Substitutions in a nanobody designed against an Actinomycetes DUF3870 domain-containing protein

The target is a DUF3870 domain-containing protein from Actinomycetes.

Target sequence: MYGDDRIQQVLRNPRVVLVSGYARLPDSVASHSQYQRLGVVLAVDTADGRVVAADTTLLTELARDFFRALVEGESVTEDVAELVRRVQTRYAGQSGAALTTALRRCLETYVQLREGDQLPADPGVGQEARP

Starting nanobody, numbered sequentially and not by an antibody scheme: QVQLQESGGGLVQAGGSLRLSCAKSGRSRGIVTMGWFRQAPGKEREFVAAIGLLQETTNYADSVKGRFTILRDKGMNTAYLQMNSLEPEDTAVYYCAASQSLRPRREDFDFWGQGTQVTVSS

Predicted complex (target, then binder):
């Protein structure tokens, strides 16, 4: 019930963008189901860089709720390393490395969206392929 | 207020190796890239290497490719510069730098360390 109301508010706010990131879970059964990948999605208010909603493909509701508690309300633009470190240190489950990798990918996608208003990289700093 | 502190500089013979470390402390202020620059006496400061903290994407100046490796810790607070096959021309003050941009231009590095001297003798 409460989660449905929150999702509706997120979907209707035109400033909010949804970013996602995925990471491979370690194991020998990472087979064709592709469910051996852990997903993280963040809804970010682009006005202030704050996470207004978060979700994951962690199997239990408690683990998903715990992740939400760590990241919702936090800024993805003020202290990126602290946000990642919080998840790294507070989540001791089997999927912890995959969770932080997926989170990093979400954060990189958001930073890329912000950089859409910036000048291209200077040749004096090495180049990476651009999307 | 971000603080960058370099360490690991010193004197080494040509052909030798040295590893620099840069510890980032204080609030990160959205830093997503760390890098190394160097300045030899009488020369302009030049780019050496950079690493993305989120995806570990690396970039190198042509003059150091194949000899230097930039790394970071998984806590995203320390960058390392492994320097192999050192030559006298690598003698410089090495500066750690950081940026809030994923692919920063030189002017996008807003945070700088104090520098550490590397001297390569013949």
């Amino acid at each position: 019930m409460y989660g449905d109301d929150r999702i509706q508010q997120v979907l209707r706010n035109p400033r909010v963008v949804l970013v996602s990131g995925y990471a491979r879970l370690p194991d020998s059964v990472a087979s064709h189901s592709q469910y051996q990948r852990l997903g993280v999605v963040l809804a970010v208010d682009t006005a202030d860089g704050r996470v207004v909603a978060a979700d994951t493909t962690l199997l239990t509701e408690l683990a998903r709720d715990f992740f939400r508690a760590l990241v919702e309300g936090e800024s993805v633009t003020e202290d990126v390393a602290e946000l990642v470190r919080r998840v790294q240190t507070r989540y001791a489950g089997q999927s912890g490395a995959a969770l932080t990798t997926a989170l990093r990918r979400c954060l990189e996608t958001y930073v890329q969206l912000r950089e859409g208003d910036q000048l291209p990289a200077d040749p004096g700093v090495g180049q990476e392929a651009r999307p | 207020q971000v603080q960058l502190q370099e360490s690991g500089g010193g004197l080494v013979q040509a052909g030798g190796s040295l590893r620099l470390s840069c510890a980032k402390s204080g609030r990160s202020r959205g830093i997503v890239t760390m890098g190394w620059f160097r300045q030899a006496p009488g020369k302009e400061r030049e780019f050496v290497a950079a690493i993305g903290l989120l995806q570990e994407t690396t970039n190198y100046a042509d003059s150091v490719k194949g000899r230097f490796t930039i790394l970071r810790d998984k806590g995203m607070n320390t960058a390392y510069l492994q320097m192999n096959s050192l030559e006298p021309e690598d003698t410089a003050v090495y500066y750690c730098a950081a940026s809030q941009s994923l692919r920063p231009r030189r002017e996008d590095f807003d945070f700088w360390g104090q520098g550490t001297q590397v001297t390569v003798s013949s």

All structures and effects on binding described here come from computational prediction, and none is measured.

The first design introduces T57K into CDR2 of the binder, where Thr57 has no persistent contact with the target. The mutant is classified as reducing predicted affinity. Lys57 cannot be placed reliably against the target, so contacts do not explain the loss, and the starting sequence remains the baseline.

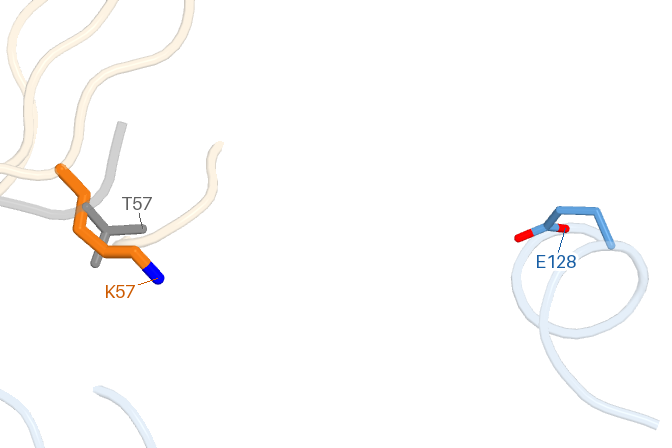
T57K is shown with target Glu128, with the old side chain in gray, the new one in orange and the target in blue. The close-ups each come from a single predicted structure, whose polar contacts are dashed; the text counts only contacts that most of the models share.

In CDR1, R27H replaces an arginine that forms a salt bridge with target Glu78. The variant's modelled interaction loses strength against the baseline. No dependable binding geometry emerges, but a shorter, mostly neutral histidine is probably a poorer partner for the acidic Glu78.

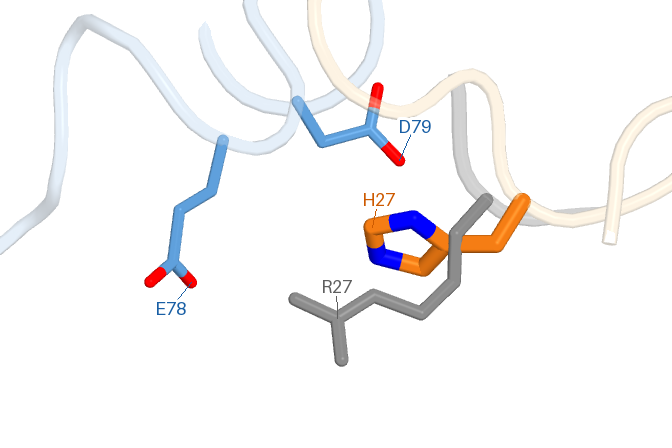
R27H is shown with target Glu78 and Asp79.

Q55L alters a CDR2 glutamine that lies against target Glu108 and hydrogen-bonds to it. When it is introduced, the predicted verdict for binding is improvement, and this design becomes the baseline. Leu55 rests against Arg104, Arg105 and Glu108 on a target helix, while binder Val32 loses contact with target Val80. The aliphatic stems of charged residues offer nonpolar surface, and covering them may be worth more than the hydrogen bond.

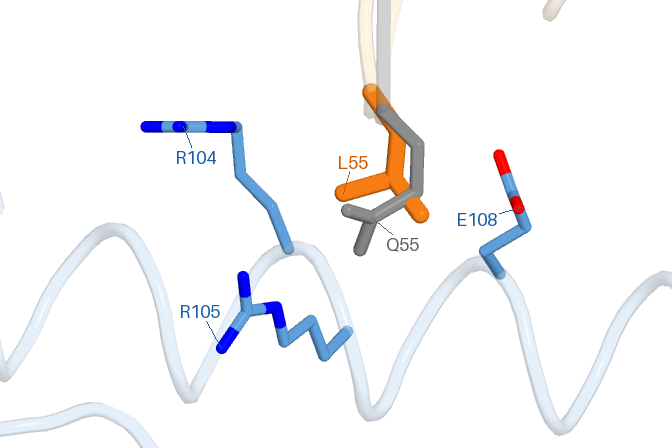
Q55L is shown with target Arg104, Arg105 and Glu108.

R27K returns to binder Arg27, which in this baseline only grazes target Glu78. It produces essentially unaltered binding in the prediction and is not kept. Lys27 makes no lasting target contact. Taken with R27H, this suggests that positive charge near the acidic loop may matter more than a particular salt bridge.

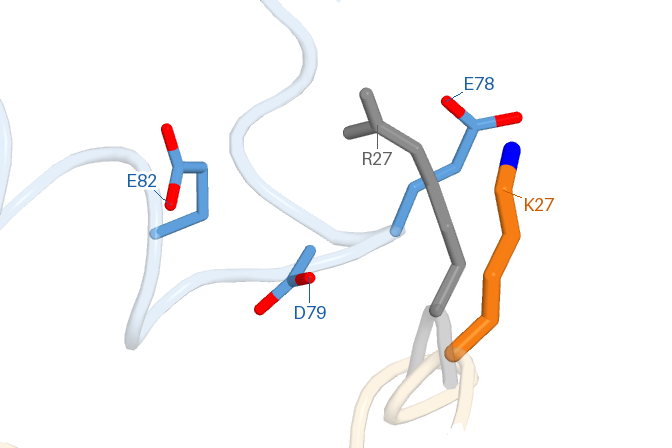
R27K is shown with target Glu78, Asp79 and Glu82.

In CDR3, L102T replaces a leucine that contacts target Glu108, Val111 and Gln112 and makes a backbone hydrogen bond to Glu115. The result is improved predicted binding, and the substitution is carried forward. Thr102 preserves these contacts and adds another hydrogen bond to Glu115. Its compact, hydroxyl-bearing side chain seems suited to this largely polar stretch of helix.

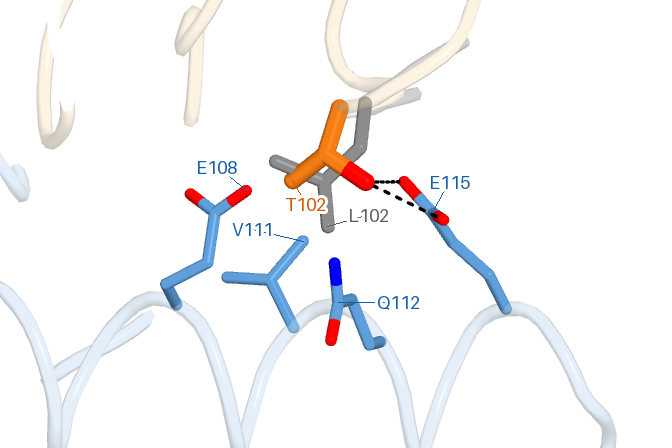
L102T is shown with target Glu108, Val111, Gln112 and Glu115.

L54Y changes a CDR2 leucine that sits among target Val80, Arg104, Leu107 and Glu108, with a backbone hydrogen bond to Arg104. As modelled, it appears to impair binding severely, and Leu54 stays. The variant has no reliable bound arrangement. A rigid phenol ring is probably too large for the space that leucine fills.

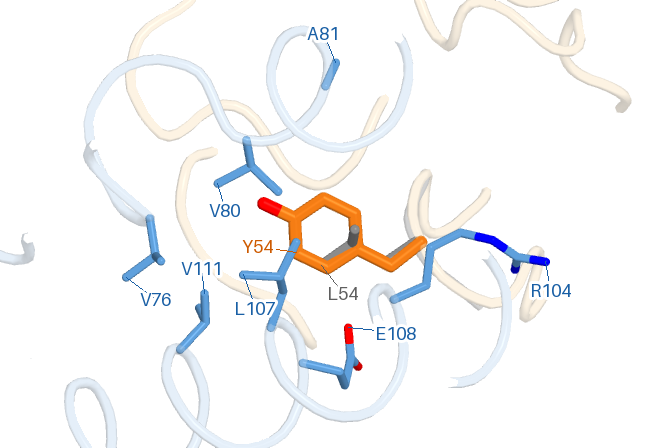
L54Y is shown in a superposition with target residues including Val80, Arg104, Leu107 and Glu108.

L54F puts phenylalanine in place of the same leucine, between target Val80 and the helix bearing Leu107. This mutant is classified as strongly reducing predicted affinity. Phe54 touches Val80, Leu107 and Glu108 and keeps the backbone bond to Arg104, but not the packing against it. The binder shifts, breaking backbone hydrogen bonds from its Arg29, Gly30 and Gly75 to target Glu78, Thr77 and Arg85, respectively. Even without a hydroxyl, the ring seems to fit only by displacing the binder.

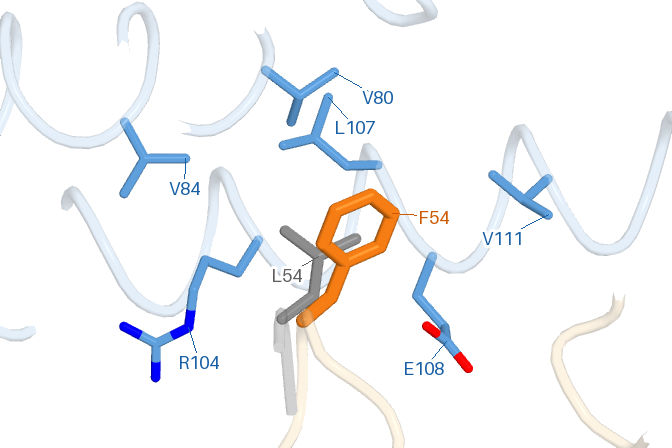
L54F is shown with target Val80, Val84, Arg104, Leu107, Glu108 and Val111.

T102Y replaces the CDR3 threonine that hydrogen-bonds to target Glu115 and lies against Glu108, Val111 and Gln112. The computed interaction loses much of its strength relative to the baseline. Contacts for Tyr102 cannot be assigned with confidence. Tyrosine retains a hydroxyl, but carries it on a long aromatic side chain that probably crowds the helix.

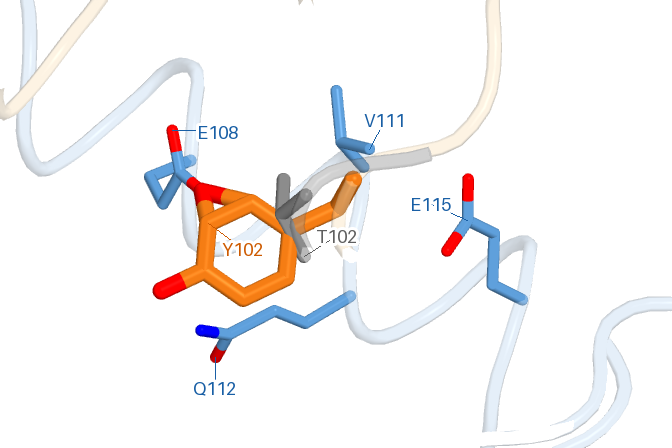
T102Y is shown with target Glu108, Val111, Gln112 and Glu115.

In CDR1, S28R replaces a serine that sits against target Asp79 and hydrogen-bonds to it. With this substitution, the expected verdict for binding is impairment. Arg28 loses both interactions and only brushes target Glu78, although binder Arg29 gains a salt bridge to that glutamate. Close approach by a small residue appears more useful here than added positive charge.

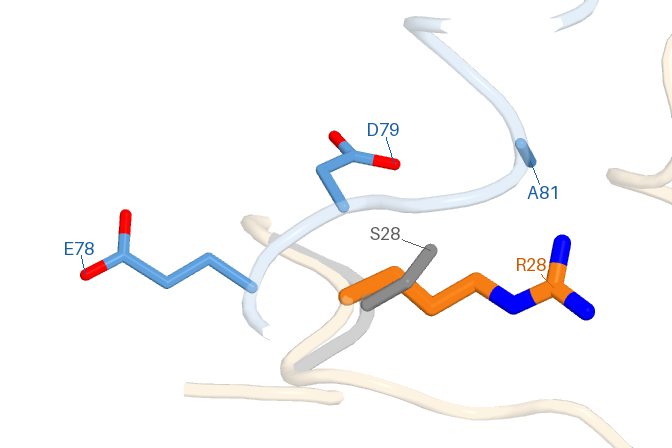
S28R is shown with target Glu78, Asp79 and Ala81.

G30H adds a side chain at binder Gly30, whose backbone hydrogen-bonds to the backbones of target Thr77 and Glu78. It produces weaker predicted binding and is not kept. His30 retains both bonds, leans on Thr77 and adds a hydrogen bond to its backbone, so the contacts do not account for the loss. The loop may benefit from the conformational freedom of glycine.

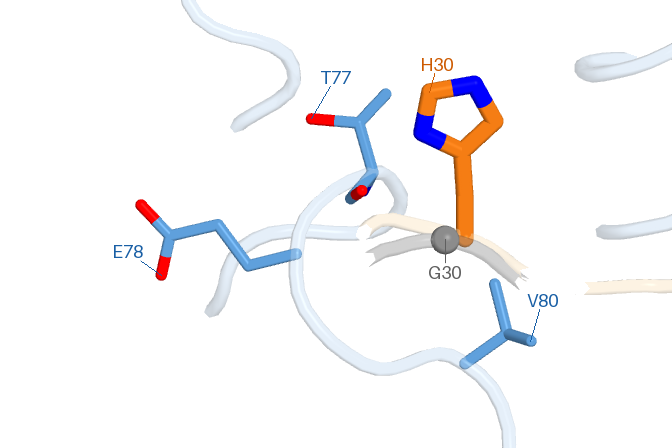
G30H is shown with target Thr77, Glu78 and Val80.

R103H changes a CDR3 arginine that makes only glancing contact with target Glu115. The outcome is much poorer predicted binding, and Arg103 stays. His103 lightly touches target Gln112 and Glu115. Losing a positive charge near a glutamate could contribute, but such marginal contacts do not explain so large an effect.

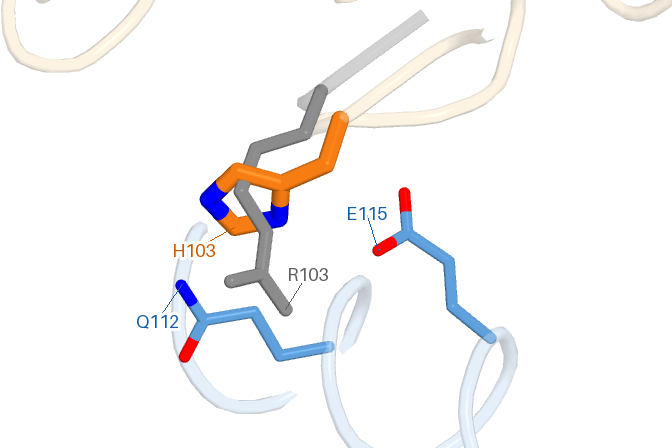
R103H is shown with target Gln112 and Glu115.

S28A removes the hydroxyl from binder Ser28, which touches and hydrogen-bonds to target Asp79. In the model it appears to enhance binding, and it joins Q55L and L102T in the baseline. Ala28 stays against Asp79 without the hydrogen bond, and the binder shifts on the target. Together with S28R, this suggests that small size matters more than polarity at this position.

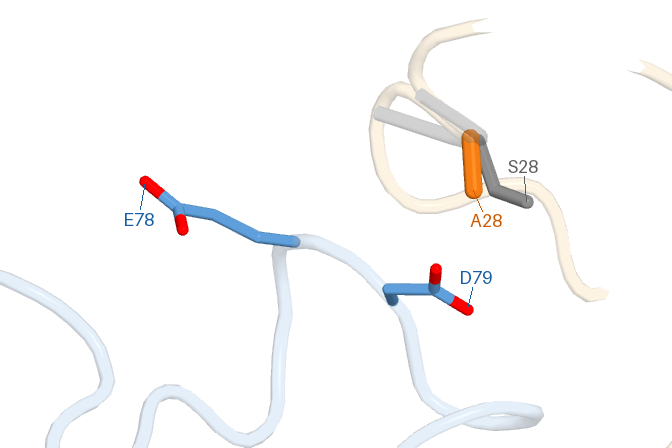
S28A is shown in a superposition with target Glu78 and Asp79.

L54F is next made in the Ala28 baseline, where binder Leu54 still contacts target Val80, Arg104, Leu107 and Glu108. The predicted classification is strongly affinity-reducing. Phe54 loses both the packing and the backbone bond with Arg104, and the binder moves. Its Ala28 leaves target Asp79, and its Arg29 and Gly30 lose their backbone bonds to target Glu78, although Arg29 now lies against Glu78 in a salt bridge. In both backgrounds, extra bulk in CDR2 seems to disturb CDR1.

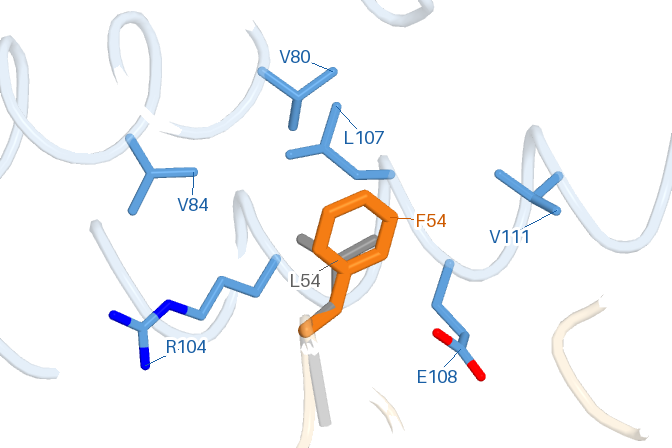
L54F is shown in the Ala28 background with target Val80, Val84, Arg104, Leu107, Glu108 and Val111.

L55E places a carboxylate where binder Leu55 meets target Arg104, Arg105 and Glu108. The modelled interaction is far weaker than that of the baseline, and no trustworthy placement is found. Despite the nearby arginines, glutamate probably suffers from repulsion by Glu108 and from reduced nonpolar contact. This would fit the order of leucine, then glutamine, then glutamate.

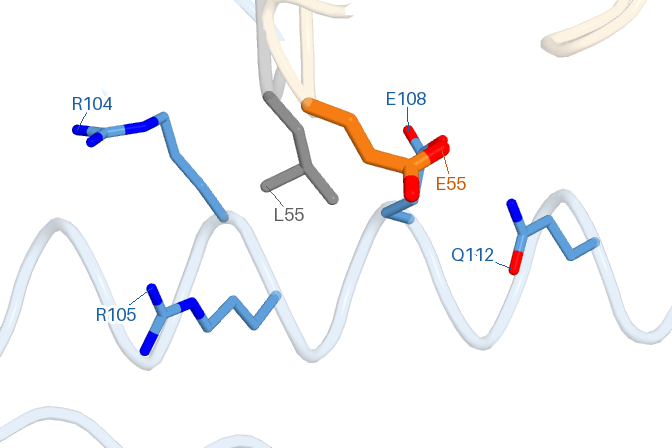
L55E is shown in a superposition with target Arg104, Arg105, Glu108 and Gln112.

T102F substitutes phenylalanine for binder Thr102, which contacts target Glu108, Val111, Gln112 and Glu115. When it is introduced, the predicted verdict for binding is severe impairment. The bound geometry is too uncertain to describe. Phenylalanine has no hydroxyl to offer Glu115, and the similar result with tyrosine points to aromatic bulk as a shared problem.

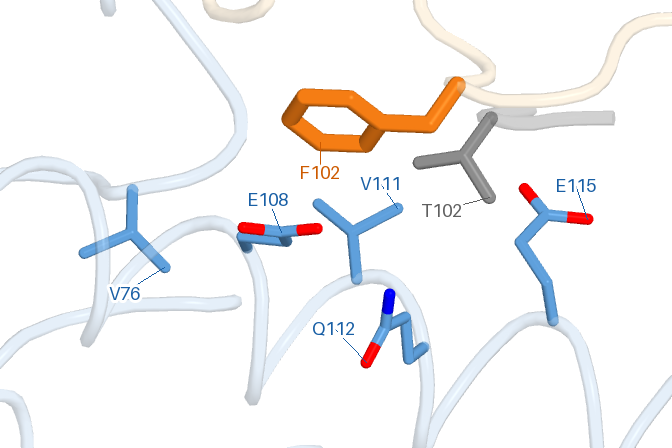
T102F is shown with target residues including Glu108, Val111, Gln112 and Glu115.

In CDR1, R29N replaces an arginine whose backbone hydrogen-bonds to that of target Glu78. It produces tighter predicted binding and is carried forward. Asn29 only skims Glu78, the binder shifts, and its Gly75 loses a backbone bond to target Arg85. These contacts do not explain the gain, although asparagine might favor a more suitable loop conformation.

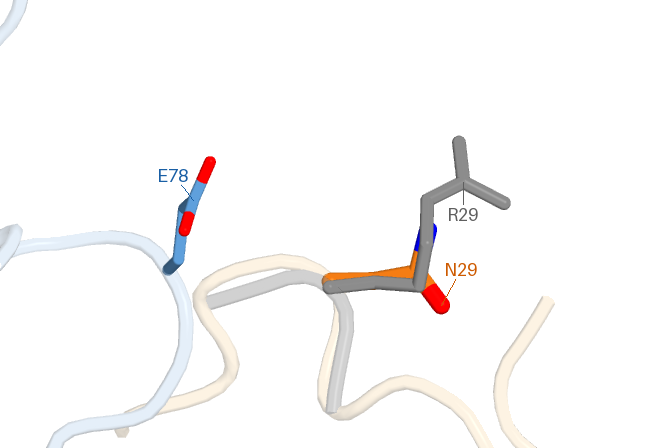
R29N is shown with target Glu78.

P104D replaces a CDR3 proline that has no sustained contact with the target. The result is much poorer computed binding, and the proline is retained. Binder Asp104 also lacks a steady partner, but the nanobody is repositioned. Its Gly30 gains a backbone bond to target Thr77 and its Arg103 meets target Glu115, while its Met76 and Thr102 lose contact with target Val80 and Glu108, respectively. Proline may act indirectly by holding CDR3 in shape.

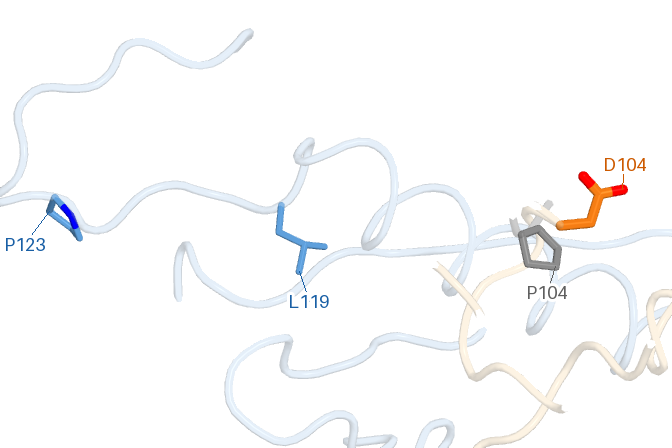
P104D is shown with target Leu119 and Pro123.

The best design combines S28A, R29N, Q55L and L102T. Its interface is modelled with confidence, and it is predicted to bind far better than the starting nanobody.

Final sequence: QVQLQESGGGLVQAGGSLRLSCAKSGRANGIVTMGWFRQAPGKEREFVAAIGLLLETTNYADSVKGRFTILRDKGMNTAYLQMNSLEPEDTAVYYCAASQSTRPRREDFDFWGQGTQVTVSS

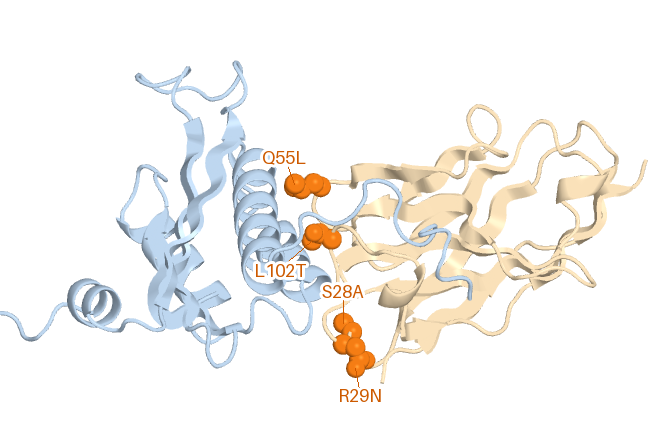
The final complex is shown with the target in pale blue, the binder in pale orange and the side chains that differ from the start as orange spheres.

Overall, the predictions favor a binder that fits closely along the target helix from Arg104 to Glu115. Binder position 54 is best served by leucine, lodged between that helix and target Val80, and position 55 by a nonpolar side chain lying across target Arg104, Arg105 and Glu108. Position 102 favors a compact threonine that hydrogen-bonds to target Glu115. At the target's acidic loop, the preferred binder residues are a small alanine at 28 against Asp79, asparagine over arginine at 29, and glycine at 30 for backbone pairing with Glu78. Binder Val32, Lys74 and Met76 add contacts across target Val80, Ala81, Val84, Gln88 and Val111, although their preferences are untested.

The predictions disfavor aromatic rings at binder positions 54 and 102, negative charge at 55, and large side chains at 28 and 30. They also favor keeping arginine or lysine at 27 and retaining Thr57, Arg103 and Pro104, since a residue with little direct contact can still be costly to replace.